# Shaping a minibinder against a GrdX family protein

The target was a GrdX family protein from Bacillota, possibly a single domain of it. Its binding site combined a helical stretch near the C-terminus with neighbouring loops.

Target sequence: MYGEFFILSNNPAIIANYNKVEAVNGDLLAVLNTARDYIHLGHKLLTHPLVGSVKPNETPYKSVIVCKEITGLDHESLSVIEGSLKVAKKMLEERPLPEWNERIKQDFQVIDQSLLDSALKSLSVY

Starting minibinder, 66 residues: MSKREEKKELYLKIPFDHFFTALGALFNIANSDEITEEQRERMKEEIDDFIETQAEELEELLKELQ

Co-folded model of the target and the binder:
């Protein structure tokens, strides 16, 4: 069982319906930058921001889980978040996020929620 | 791979319900009348990539069951 954690998310469905959520006001890159800030404060990244998810230039939403305990600068977490930011920025430069309407955005919210639920379940097994 | 090796080999620890929920929403987007043909082609590419990534994860789990 993992220790205490919290969720960084810009997804309205997560913000409205989940406990332990820090709402990020902004786009997907804002979520990743916020995660990087927490990593520098000593929080460990518990999920990979991009692996197994929808590409950052297709979905407007991102949810990331970090450890609540401050244990010092975790170099693996830092490497992962910096790589994720680099990839996300490159992909958004190559092909910008489509102008999705609100109905389509709701489908992306469901996708992000499903991936978060999968990650939460994976954490509880260990 | 300690005490759970044999149970791990008997159970696939893939959250299929969450995978299919996400995949279903991706298909809903790709079949929507509210997107352009360019957006539809992007979503078809995304669906292909999403499935491929999950298939790779499944293959890794199957190797651990050997």

All structures and binding outcomes here were predicted by computer, and none was measured.

At the start, binder helix 1 lay along the target's helical stretch, touching I104, F108, I111 and S114. Binder helix 2 faced the target loops carrying K55, E58, R95 and W100. Each mutant was made from, and compared with, the best design so far, called the parent sequence.

## Binder positions facing the target helix

The first mutant carried F50->Q, and its predicted affinity improved over the parent sequence. F50, on binder helix 2, had rested against target L115, whereas glutamine hydrogen-bonded to the backbone of target S53. Binder H18 also moved from target D117 and S118 toward S114 and L115. An amide suits an exposed loop backbone, but either change could have helped. The swap was kept.

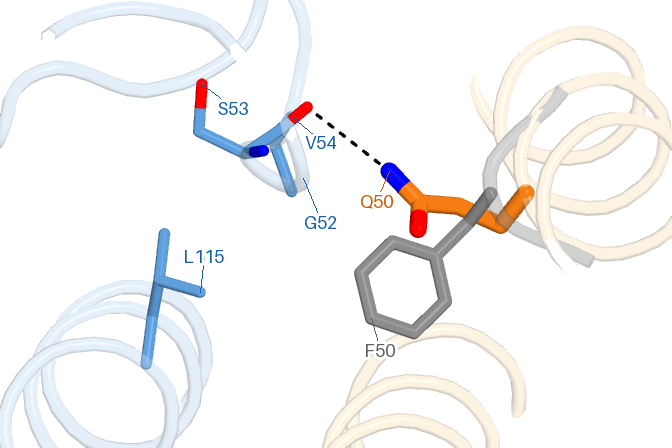
F50->Q near target G52, S53, V54 and L115, with the old side chain gray, the new one orange and target residues blue. Only one of the repeated predictions is pictured each time, with dashes for its possible hydrogen bonds; the text follows the consensus of the predictions, so the two can differ.

With P15->F, modelled binding improved greatly. Neither the parent's proline nor the new phenylalanine touched the target consistently. However, binder K7 and Y11 gained contact with target V125, and Y11 with S122, while binder A22 and I29 lost target I111 and W100, respectively. Proline disrupts helices, so its removal may have let the start of helix 1 settle against the target. This mutant became the parent sequence.

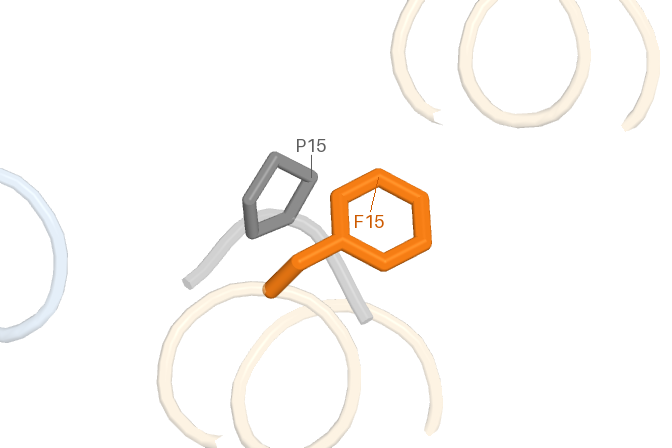
P15->F, with no target residue close enough to be drawn.

## Helix 2 and the target's charged loops

The R42->Y mutant was expected to bind about as well as the parent sequence. Arginine had formed a salt bridge with target E58 and hydrogen bonds to the backbones of N57 and P96, while tyrosine merely leaned on target R95. Relief from repulsion between the two arginines may have offset those losses. R42 stayed.

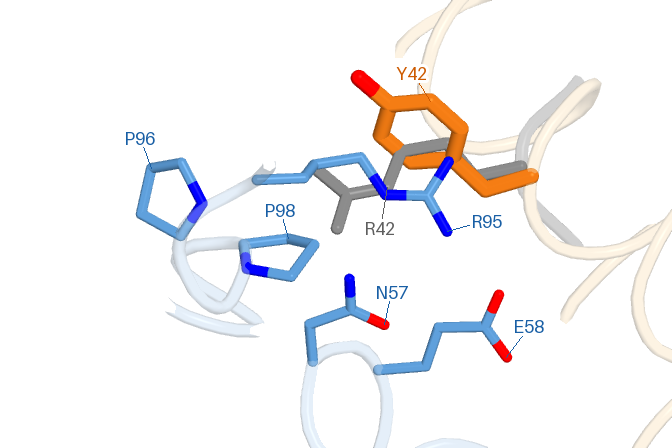
R42->Y beside target N57, E58, R95, P96 and P98.

The predicted effect of E46->D on binding was negative. Glutamate had lain against target V54 and engaged both the backbone and the charge of K55. Aspartate, one carbon shorter, lost these contacts and sat by the negatively charged target E58. Reach therefore seemed to matter along with charge, and the swap was dropped.

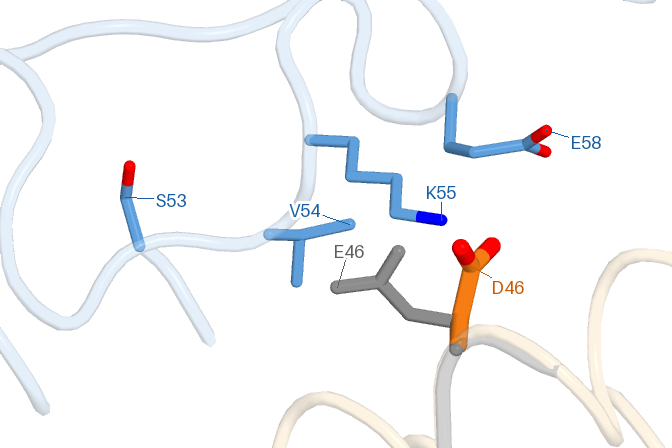
E46->D with target S53, V54, K55 and E58.

For D49->Y, computed affinity showed no real departure from the parent sequence. A salt bridge to target K55 gave way to a ring lying against the same lysine, apparently an even trade. The swap was not kept.

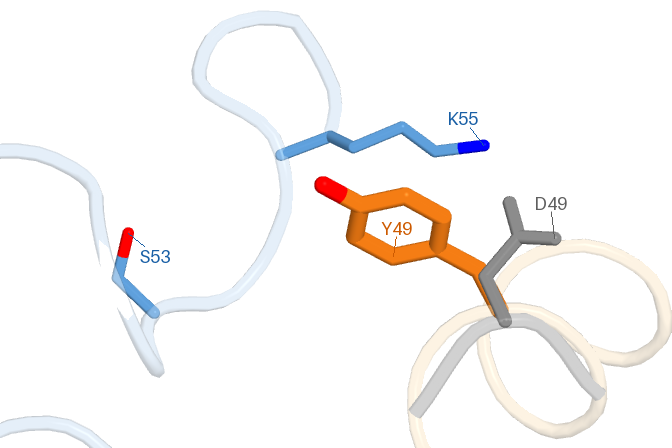
D49->Y next to target S53 and K55.

## Along both binder helices

With H18->F and D49->A together, predicted binding weakened sharply. H18 had hydrogen-bonded to target S114 and the backbone of L115, which a phenylalanine side chain cannot do. The binder adopted a different pose, with F18 against target P98 and W100, and A49 lost the bridge to target K55. Since position 49 had tolerated losing its charge, histidine was the likelier loss, though neither swap was tested alone. Both were discarded.

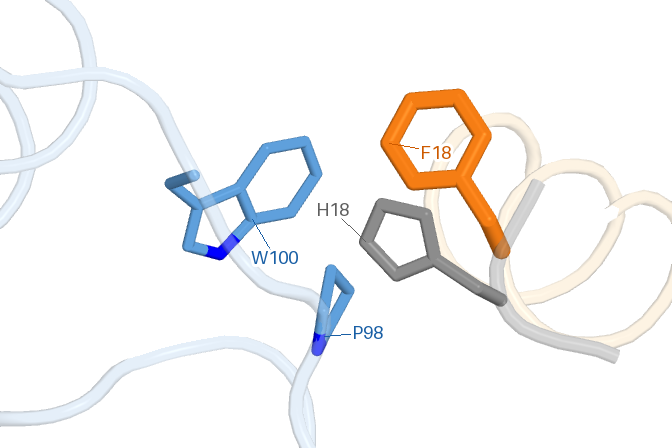
H18->F with target P98 and W100, the old binder laid onto the new pose.

The E45->D mutant was predicted to bind much like the parent sequence. The shorter acid no longer reached target R95, suggesting that this salt bridge contributed little, as is common for charge pairs exposed to water. E45 was retained.

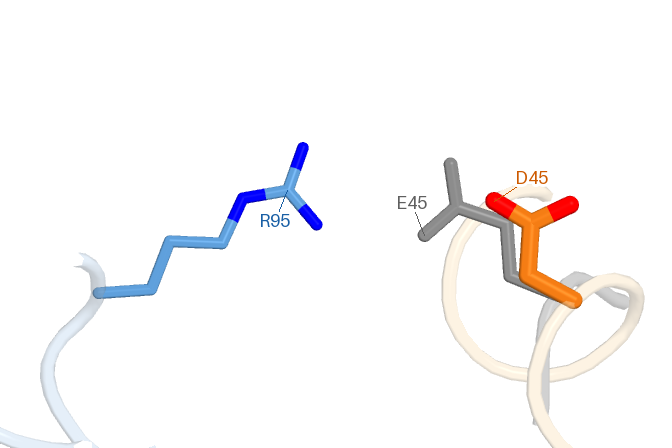
E45->D and target R95.

The combined effect of Y11->H and I14->Q on modelled binding was negative. H11 lost the tyrosine's contacts with target S122 and V125. Q14 stayed against target K121 and gained a hydrogen bond to S122, but left S118. That bond seemingly could not repay the packing lost along binder helix 1. Neither swap was carried forward.

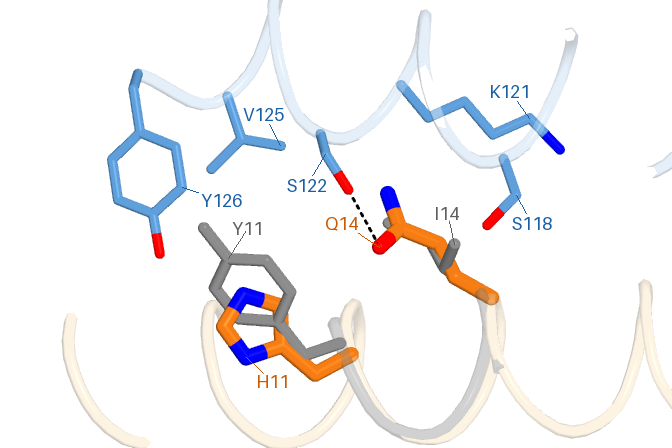
Y11->H and I14->Q facing target S118, K121, S122, V125 and Y126.

Predicted affinity for L10->A stayed level with the parent sequence. Leucine had rested on target V125, which alanine only grazed, so this contact at the edge of the interface appeared dispensable. The parent sequence was unchanged.

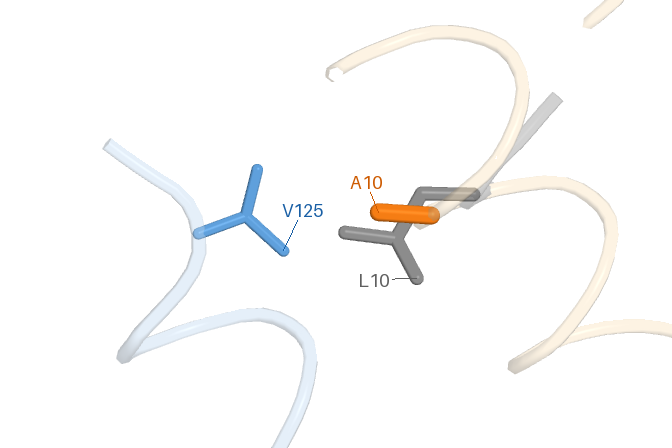
L10->A beside target V125.

With L26->Q and R42->E, computed binding weakened greatly. The binder could not be placed reliably, leaving no new contacts to interpret. Plausibly, glutamine was too polar for target I111, where leucine had sat, and glutamate repelled target E58, the arginine's former partner. Their effects could not be separated, and both were dropped.

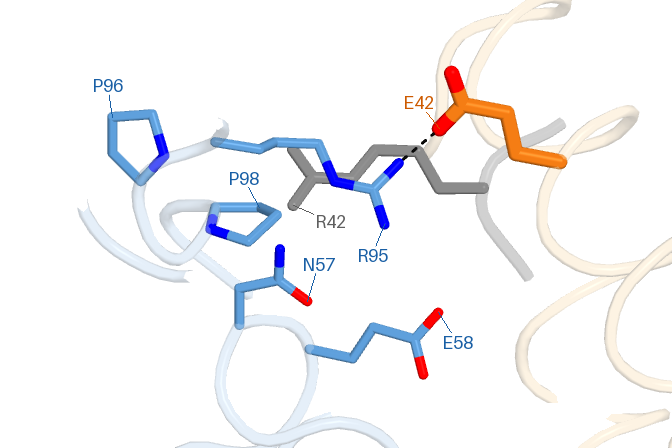
R42->E with target N57, E58, R95, P96 and P98.

## Around the binder's connecting loop

The N28->H mutant was expected to bind far less avidly than the parent sequence. Asparagine, late in binder helix 1, had hydrogen-bonded to target D107. Histidine ended up against target S53 and V54 in a different binding pose, perhaps because its larger ring did not fit beside D107. N28 stayed.

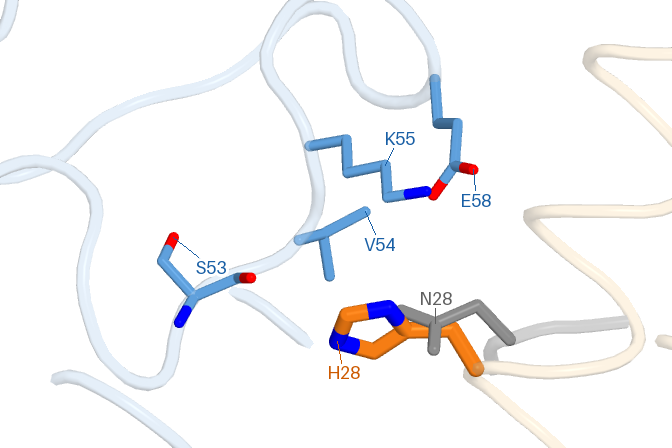
N28->H with target S53, V54, K55 and E58, the old binder laid onto the new pose.

The predicted effect of S32->L was strongly negative. This loop serine had only brushed target I104, and leucine found no lasting partner. The binder shifted, and its K7, L10 and I14 lost contacts with the target helix. Local contacts did not explain so large a decline, although the turn may need a small or polar residue. The swap was rejected.

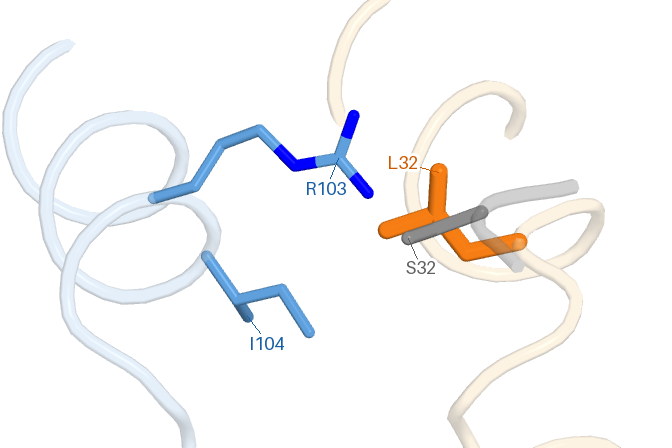
S32->L near target R103 and I104.

## The target's C-terminal stretch and loops

For L10->F, modelled affinity did not depart from the parent sequence. The ring left target V125 and only skimmed K121, again suggesting that position 10 contributed little. Leucine remained.

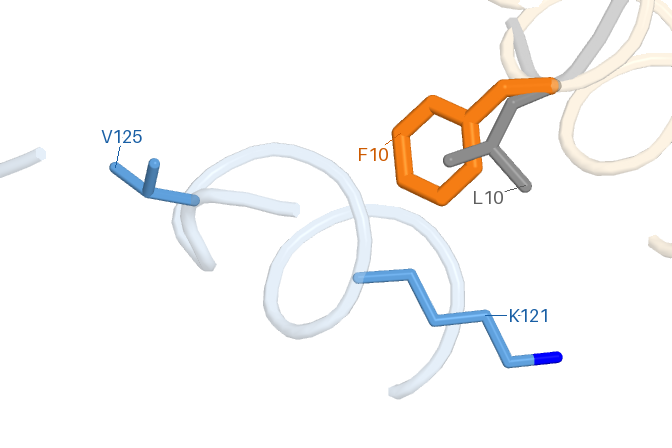
L10->F with target K121 and V125.

With E46->M, predicted binding weakened severely. Methionine turned toward target E58, W100 and F108, abandoning V54 and K55. Aspartate had lost the same partners, which strengthened the inference that glutamate's hold on this loop mattered, even when new hydrophobic contacts were available. E46 was retained.

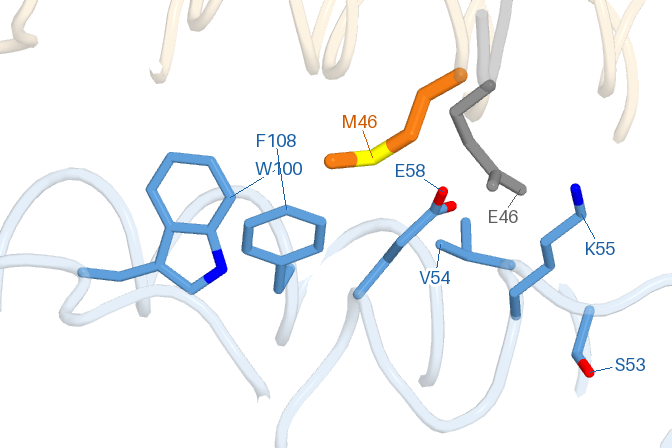
E46->M among target V54, K55, E58, W100 and F108.

The L10->I mutant was expected to bind about as avidly as the parent sequence. Like alanine, isoleucine scarcely reached target V125, at no evident cost. It was not adopted.

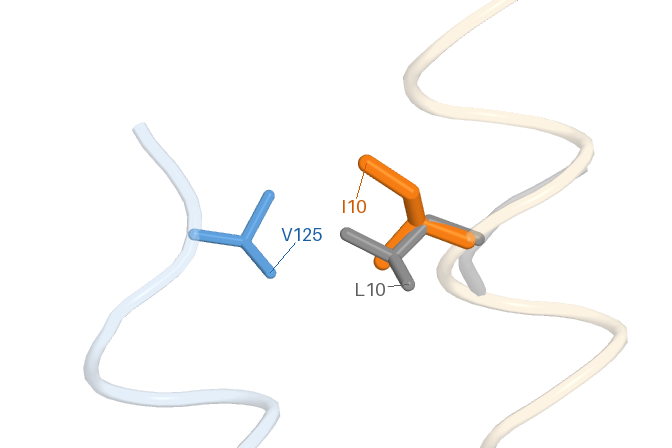
L10->I beside target V125.

The effect of I14->S with H18->Q on computed binding was negative. Serine hydrogen-bonded to target K121 but lost S118. Glutamine lay against target D117 and S118, giving up histidine's packing and hydrogen bond at L115. Lost bulk at position 14, the altered bonding at 18, or both could have been responsible. The pair was discarded.

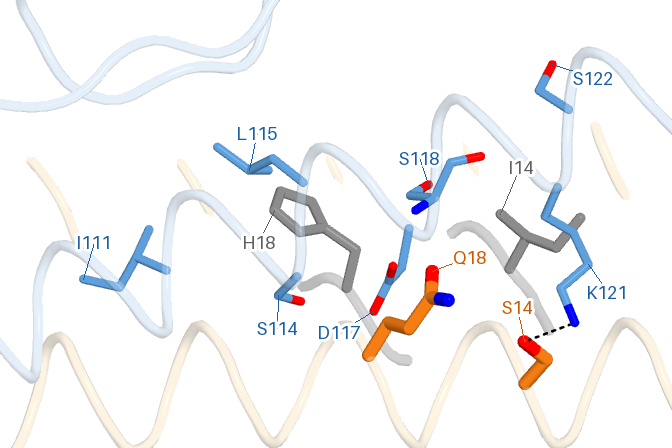
I14->S and H18->Q along target S114, L115, D117, S118 and K121.

Predicted affinity for E34->Q with R42->M was about that of the parent sequence. In the binder loop, Q34 kept a hydrogen bond to target N101 but lost the salt bridge to R103. M42 gave up arginine's polar bonds while lying against target E58, R95, P98 and W100. As with tyrosine, a large neutral side chain seemed adequate there. Neither swap was kept.

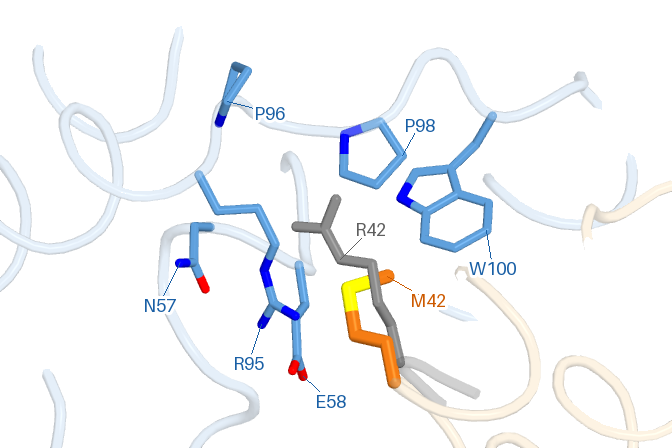
R42->M with target N57, E58, R95, P96, P98 and W100.

With Y11->L and Q50->F, modelled binding improved. Leucine preserved contact with target S122 and V125 and added Y126, a suitable partner for a nonpolar side chain. The restored F50 lay against target S53 rather than L115, its original partner. Binder H18 gained a hydrogen bond to the backbone of target G52, while binder A22 and L26 picked up target I111 and V54, respectively. Neither swap could be credited alone, and both were kept.

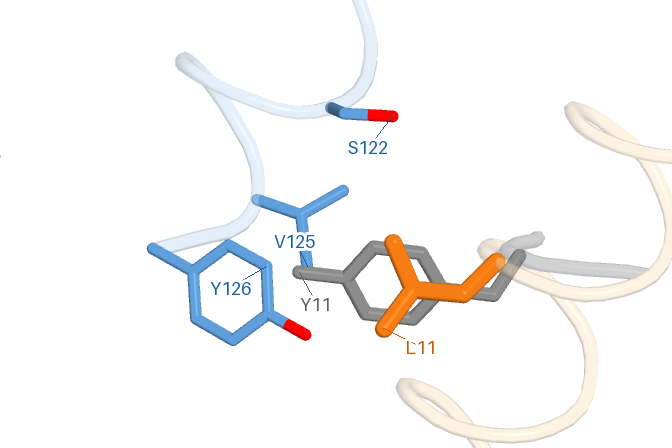
Y11->L facing target S122, V125 and Y126.

## The whole interface

That last mutant was the best design overall, with a confidently modelled interface and far better predicted binding than the start. Because position 50 had reverted, it differed only by Y11->L and P15->F.

Final sequence: MSKREEKKELLLKIFFDHFFTALGALFNIANSDEITEEQRERMKEEIDDFIETQAEELEELLKELQ

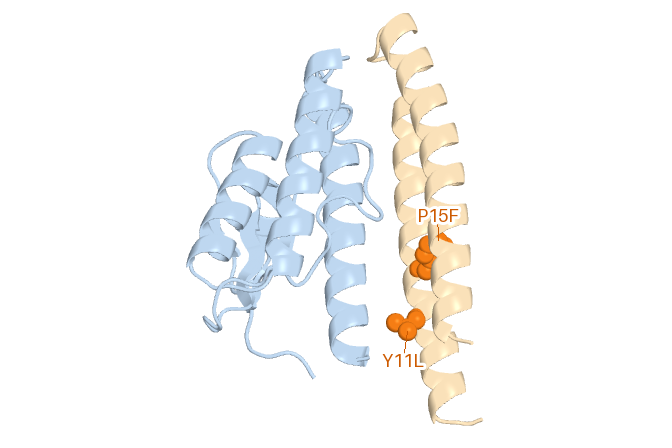
The final complex, with the target pale blue, the binder pale orange and side chains that differ from the start as orange spheres.

On binder helix 1, the predictions favored phenylalanine over proline at 15, probably for helix shape, and nonpolar bulk at 11 and 14 against the target's C-terminal stretch. They favored histidine at 18, bonding to target S114 and L115, although the evidence for 11, 14 and 18 came from paired swaps. Binder L26, I29, I35 and M43 covered the hydrophobic patch formed by target W100, I104, F108 and I111. Near the binder's turn, N28 and S32 were preferred over the larger residues tried.

On binder helix 2, the predictions favored glutamate at 46, with the length and charge to engage target K55. Position 50 accommodated glutamine or phenylalanine depending on context, and binder positions 10, 34, 42, 45 and 49 tolerated some change without gain. The predictions argued against shortening or neutralizing E46 and enlarging residues at the turn. Less certainly, they also disfavored replacing H18, making nonpolar contact positions polar, or placing an acid at 42 opposite target E58.